The target was holo-[acyl-carrier-protein] synthase from Bacillota.

Target sequence: MIFGIGTDIFLMSRIAKQAISDGDPFIMRSYTEKERKESKNHNNLEIYYATRFSAKEAVYKSISKIGLEFRPEEIEILCDLDGCPRVFLYGKTEQALSQKTSKKYAVFISISYDTEYCSTFAVAEIF

Starting nanobody, numbered sequentially along the chain: QVQLVESGGGLVQPGRSLRLSCAASGYTIRNSINAWYRQAPGKQRELVASIFSFGSTDYADSVKGRFTISRDNGKNTVYLQMNSLKPEDTAVYYCNVGFLKYWGQGTQVTVSS

This is the structural model for those sequences.
Amino acid sequence: MIFGIGTDIFLMSRIAKQAISDGDPFIMRSYTEKERKESKNHNNLEIYYATRFSAKEAVYKSISKIGLEFRPEEIEILCDLDGCPRVFLYGKTEQALSQKTSKKYAVFISISYDTEYCSTFAVAEIF
Amino acid sequence: QVQLVESGGGLVQPGRSLRLSCAASGYTIRNSINAWYRQAPGKQRELVASIFSFGSTDYADSVKGRFTISRDNGKNTVYLQMNSLKPEDTAVYYCNVGFLKYWGQGTQVTVSS
């Protein structure tokens, strides 16, 4: 059963160029260590972080009706071996969703962008 | 062509309040990430408060309960309400919009007897 859907869209032209350095306070607060390590394999750090943040927001929108606060560091987006983005929930975000769904849920995402737009979609499913 | 105009800084006594404003032109702040940072002399710039695209907020531990970030989409302006100011809050405060892209020039806040 579809529990919720979230989407986000933004202009690629609004992504800063070469603006992110090691230890950036927003990056340290908002992303997991694994995400920060994965970013080093990406050609453009700013695109990596902006598209993943948009995905975190889409995931949150898909589940926010359970009454949780947005904690982007608890919504981890990592690519699997096939390059497909996967969602991993932690902390209070995971606990709140597990309680509401009796641990029978899945969250899926899709991230797509071209030169002009980035679009992110999230679907939360319960069983 | 994006301009951010910060205002509302100044010299105040401990325990008093200030409201910082960051008026944006050339960039629509609706549905974007906006933040306030600060930098004290001899210290690194730190994140003070963030407001996310759908309106939820996050704060540094040192300011939780005293500072409130907000946004008025009609005025295209981001605010930082700073209550119960302490000498440790003395810094230059910077507005950031557009996911780290656009920065204001900074406004000085000094909390001193």

The structures and binding effects described here were computed rather than measured, so however believable, they remain predictions.

The first variant carried p.Leu100Thr in the binder's CDR3, and predicted binding was improved. Leucine had packed against the target's Ile20, whereas the smaller, polar threonine only grazed target Arg14, Ala16 and Ala19. The contacts did not explain the gain, though they suggested that a large hydrophobic side chain was unnecessary here. This variant became the current lead.

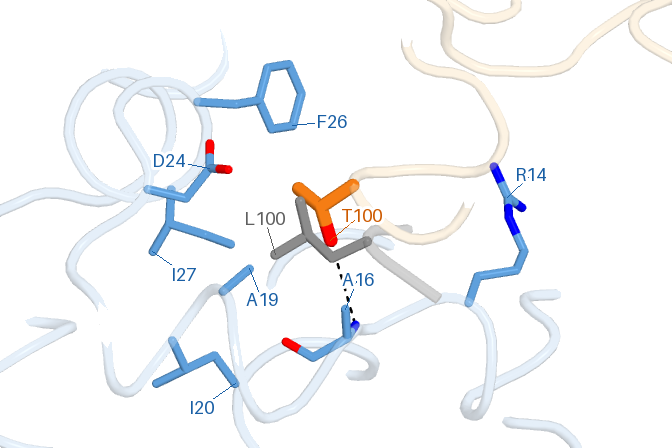
The p.Leu100Thr edit near target Arg14, Ala16, Ala19 and Ile20, with the old side chain gray, the new one orange and target residues blue. Each close-up shows one of several predicted models, with close polar atoms joined by dashes; the text counts only contacts that most of the models share.

With p.Asn31Asp in CDR1, predicted affinity was much lower. Neither side chain made steady contact with the target. Elsewhere, binder Thr100 gained a hydrogen bond to the backbone of target Arg14, while the backbone of binder Tyr59 lost one to target Arg29. The added negative charge may have acted indirectly, but the cause was unclear.

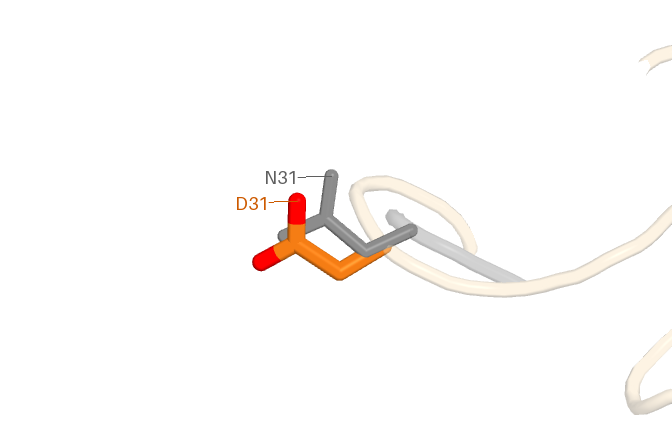
The p.Asn31Asp edit, with no target residue close enough to draw.

In CDR2, p.Ser56Thr brought a large predicted loss. Threonine keeps serine's hydroxyl and adds a methyl group, and both residues packed against the target's Phe70. Nothing in the contacts accounted for so large an effect.

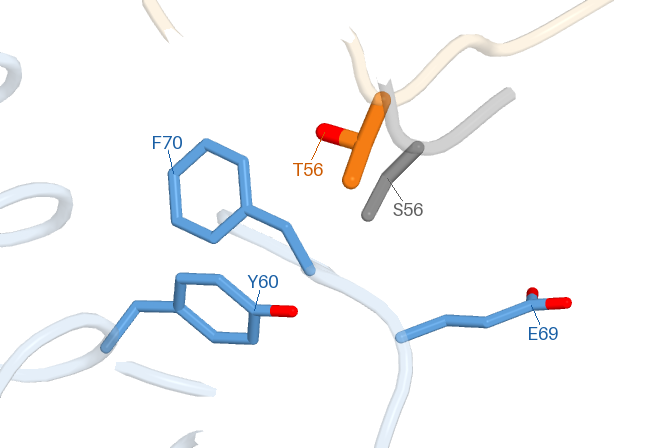
The p.Ser56Thr edit beside target Tyr60, Glu69 and Phe70.

The CDR3 edit p.Phe99Val was predicted to be harmful. The binder's phenylalanine had lain against target Phe26 and Phe53. Valine kept Phe26 and picked up target Ile15 but no longer reached Phe53, while binder Thr100 settled against target Asp24. A short, branched side chain probably could not cover the surface that the ring had.

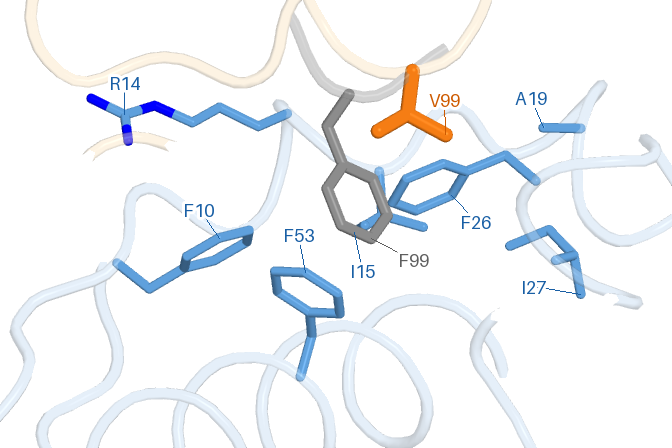
The p.Phe99Val edit among target Ile15, Phe26 and Phe53.

Next, p.Asp58Glu in CDR2 made the nanobody far less likely to bind, by the model. The salt bridge to target Arg29 survived, but the longer side chain brought its negative charge close to target Glu73. Binder Ser56 also lost its packing on target Phe70, and binder Tyr59 its backbone hydrogen bond to Arg29. Aspartate seemed to have the length needed to reach the arginine while avoiding repulsion.

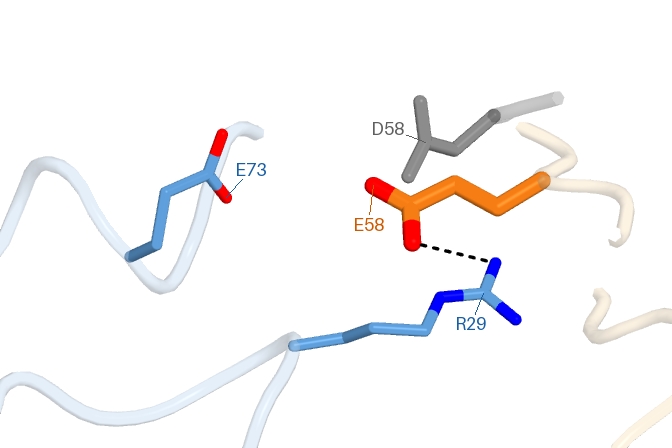
The p.Asp58Glu edit with target Arg29 and Glu73.

Predicted binding was sharply reduced by p.Ser56Lys. The long, positively charged lysine retained serine's contact with target Phe70 and added packing on target Tyr60, so the contacts offered no reason for the drop. The current lead still carried only p.Leu100Thr.

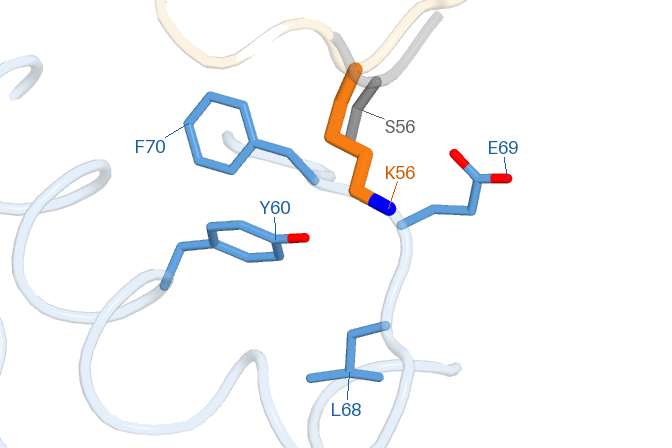
The p.Ser56Lys edit near target Tyr60, Glu69 and Phe70.

The CDR3 edit p.Gly98Ile gave a predicted gain. Glycine, which has no side chain, had made no steady contact with the target, whereas isoleucine packed on the target's Phe26. Covering more of that aromatic ring with a hydrophobic group was a likely source of the benefit, and replacing glycine may also have steadied the loop. The edit joined p.Leu100Thr in the current lead.

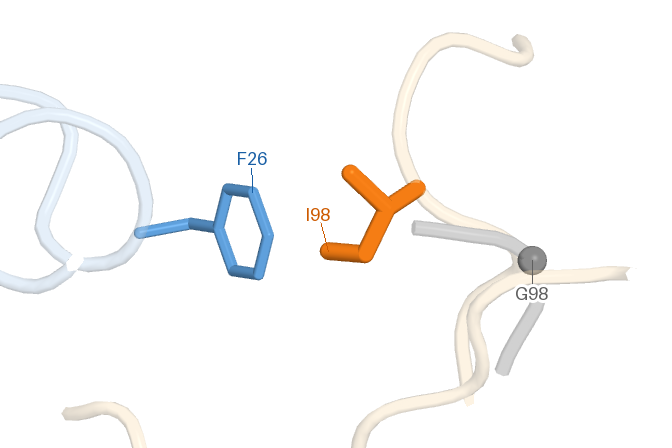
The p.Gly98Ile edit next to target Phe26.

Also in CDR3, p.Lys101Arg left predicted binding essentially unchanged. Both side chains are long and positive, and both packed on target Ala16. Arginine found no new partner, and the current lead kept its lysine.

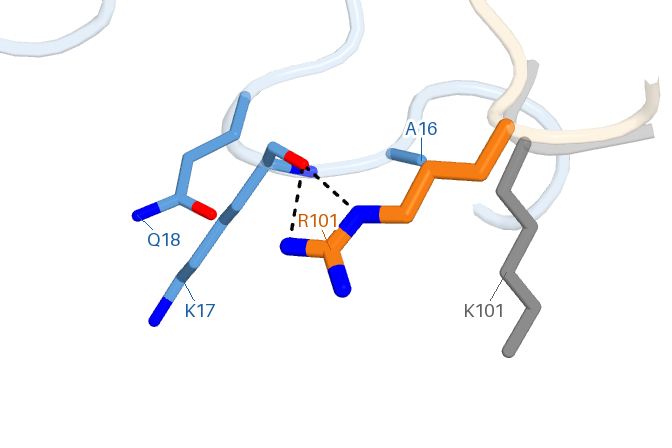
The p.Lys101Arg edit beside target Ala16, Lys17 and Gln18.

The edit p.Ser56Ala was predicted to be harmless, though no real help. Alanine still packed on target Phe70, while binder Phe52 lost its contact with target Pro72. The serine hydroxyl therefore appeared dispensable, but the edit was not carried forward.

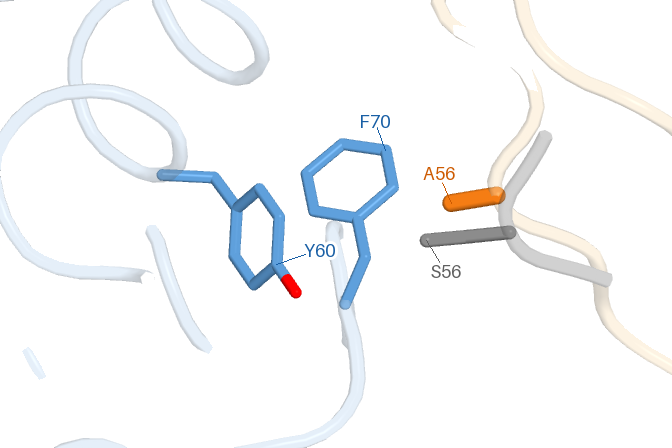
The p.Ser56Ala edit with target Tyr60 and Phe70.

For p.Ile33Pro/p.Ile98Glu, spanning CDR1 and CDR3, predicted affinity was far lower. Binder Ile33 had touched target Phe26 and Phe53, and proline kept only Phe26. Glutamate at 98 gave up isoleucine's packing on Phe26 and made no steady contact. Further away, binder Tyr27 left target Arg14, and binder Ser53 lost its backbone hydrogen bond to target Glu57. Both edits stripped cover from the target's aromatic patch, a plausible cause, but their shares could not be separated.

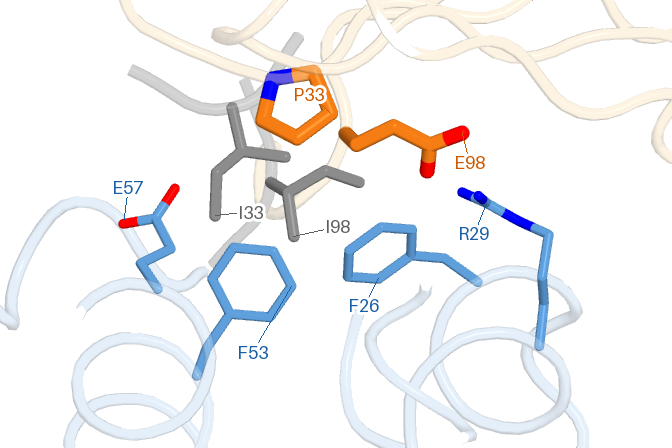
The p.Ile33Pro/p.Ile98Glu edits with target Phe26, Arg29, Phe53 and Glu57.

With p.Ser56Trp, the nanobody was about as likely to bind as the current lead, by the model. Tryptophan kept the contact with target Phe70, packed on target Tyr60 and Glu69, and hydrogen-bonded to Tyr60. These additions brought no net benefit, so serine stayed. Since the largest side chain was tolerated, bulk alone could not explain the results with threonine and lysine.

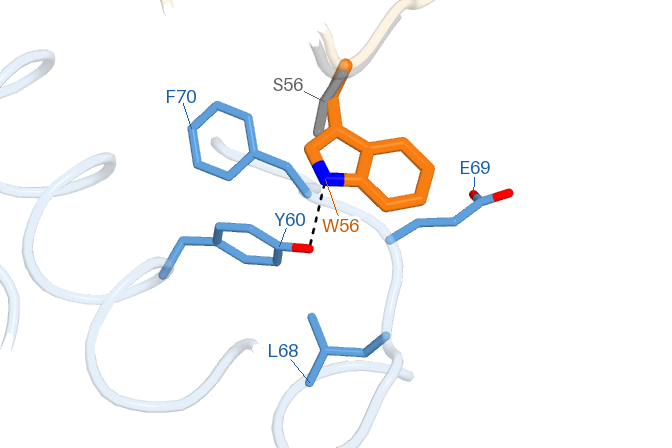
The p.Ser56Trp edit against target Tyr60, Glu69 and Phe70.

The pair p.Ile33Leu/p.Phe99Tyr produced a predicted loss. In the current lead, binder Phe99 packed among target Ile20, Phe26, Tyr49, Ala50 and Phe53, with a backbone hydrogen bond to target Ala16. Tyrosine kept most of this and hydrogen-bonded to target Tyr31, but lost Phe26. Leucine at 33 also let go of Phe26, holding only Phe53, and binder Ser56 came off target Phe70. Thinner packing on Phe26 may have outweighed the new bond, though neither edit could be blamed alone.

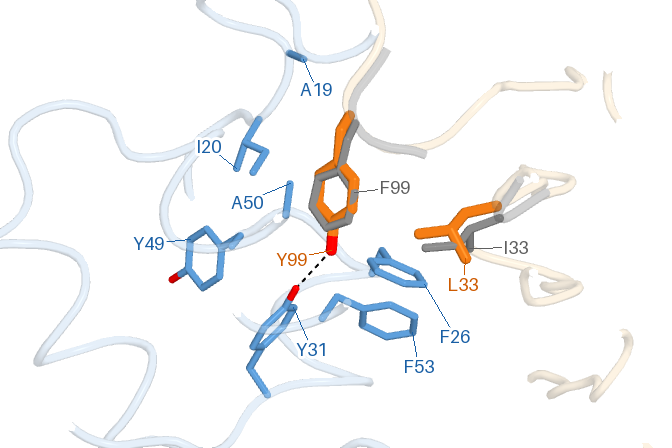
The p.Ile33Leu/p.Phe99Tyr edits among target Phe26, Tyr31, Tyr49 and Phe53.

Combining p.Ser56Asn/p.Phe99Leu greatly reduced predicted binding. Asparagine traded packing on target Phe70 for a hydrogen bond to its backbone and contact with target Glu69. Leucine retained target Phe26, Tyr49 and Phe53 but lost Ile20 and Ala50. Binder Lys101 shifted from target Ala16 toward Ser13 and Arg14, and binder Ser53 lost its backbone bond to target Glu57. A less well filled pocket may have contributed, but either edit could have driven the result.

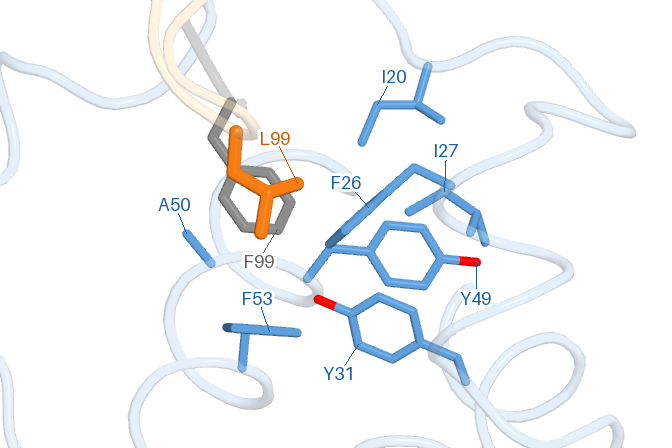
The p.Phe99Leu edit among target Ile20, Phe26, Tyr49, Ala50 and Phe53.

On its own, p.Phe99Met lowered predicted affinity. Methionine reached target Ile20, Tyr31, Tyr49 and Ala50, but lacked phenylalanine's packing on target Phe26 and Phe53 and its backbone bond to Ala16. Binder Ser56 again lost target Phe70. Being hydrophobic was apparently not enough, and the flat ring seemed to fit this aromatic pocket better than a flexible chain.

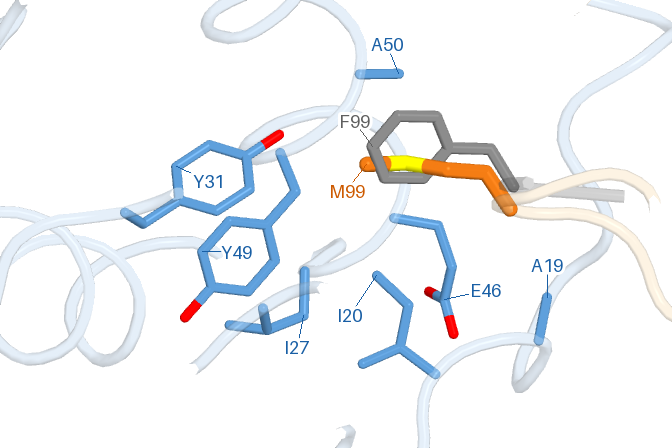
The p.Phe99Met edit near target Ile20, Tyr31, Tyr49 and Ala50.

The CDR2 pair p.Phe54Tyr/p.Tyr59Arg was predicted to be helpful. Binder Phe54 had packed on target Lys61. Tyrosine kept that contact, added packing on target Asp8 and Glu57, and hydrogen-bonded to Asp8, as suits a hydroxyl-bearing ring among charged residues. At 59, tyrosine had only brushed target Arg29, whereas arginine hydrogen-bonded to it through the binder's backbone. Either edit might have supplied the gain, and both entered the current lead.

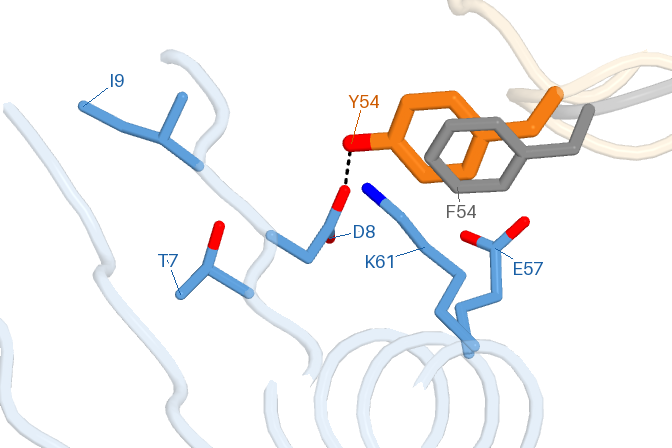
The p.Phe54Tyr edit with target Asp8, Glu57 and Lys61.

The edit p.Phe99Lys was predicted to be very harmful. Phenylalanine had been nestled among target Ile20, Tyr49, Ala50 and Phe53, but with lysine the model could not settle on a reliable bound arrangement, so no new contacts could be read. Placing a charge in a largely hydrophobic pocket was a likely cause.

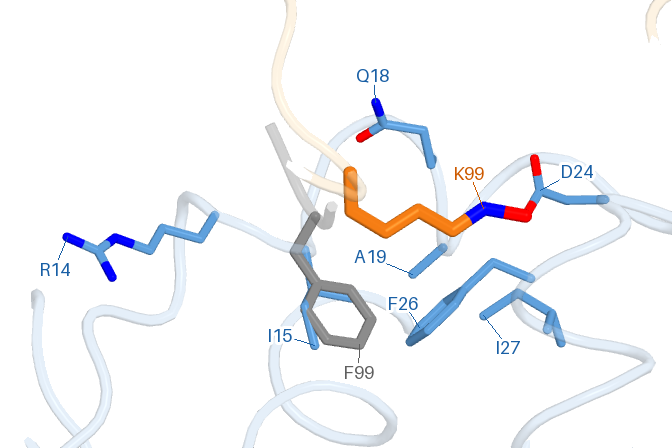
The p.Phe99Lys edit with target Arg14, Ile15, Asp24 and Phe26.

The best design overall carried p.Phe54Tyr/p.Tyr59Arg/p.Gly98Ile/p.Leu100Thr. It was far more likely to bind than the starting nanobody, by the model, and its interface was predicted with confidence.

Final sequence: QVQLVESGGGLVQPGRSLRLSCAASGYTIRNSINAWYRQAPGKQRELVASIFSYGSTDRADSVKGRFTISRDNGKNTVYLQMNSLKPEDTAVYYCNVIFTKYWGQGTQVTVSS

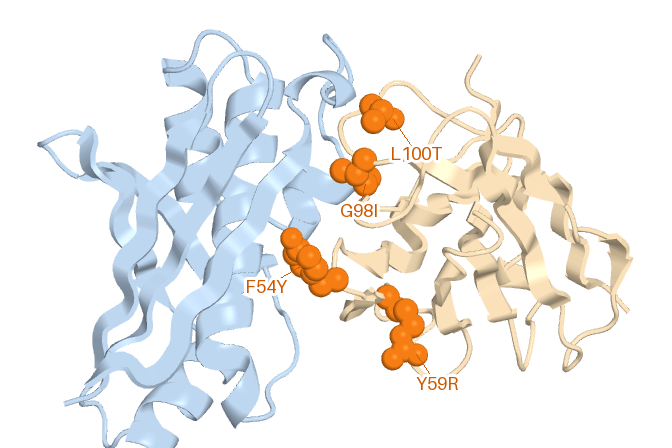
The final complex, with the target pale blue, the binder pale orange and side chains that differ from the start as orange spheres.

Against this target, the predictions favored hydrophobic cover over its Phe26 and Phe53, supplied by binder Ile33, Phe52 and Ile98, with framework Tyr37 and Leu47 resting on target Pro25. They favored phenylalanine at binder position 99, in the pocket lined by target Ile20, Tyr49, Ala50 and Phe53, since every variant that replaced it fared worse. Next door at 100, threonine was preferred to leucine.

Around that core, the predictions favored well-placed polar groups: binder Ser53 bonded to target Glu57, a short acidic Asp58 paired with target Arg29, and Tyr54, reaching target Asp8, together with Arg59. Binder position 56 accepted serine, alanine or tryptophan, and 101 either lysine or arginine. The binder changes to avoid, by the model, were lysine at 99, aspartate at 31, glutamate at 58, threonine or lysine at 56, and edits that thinned the packing on the target's aromatic patch.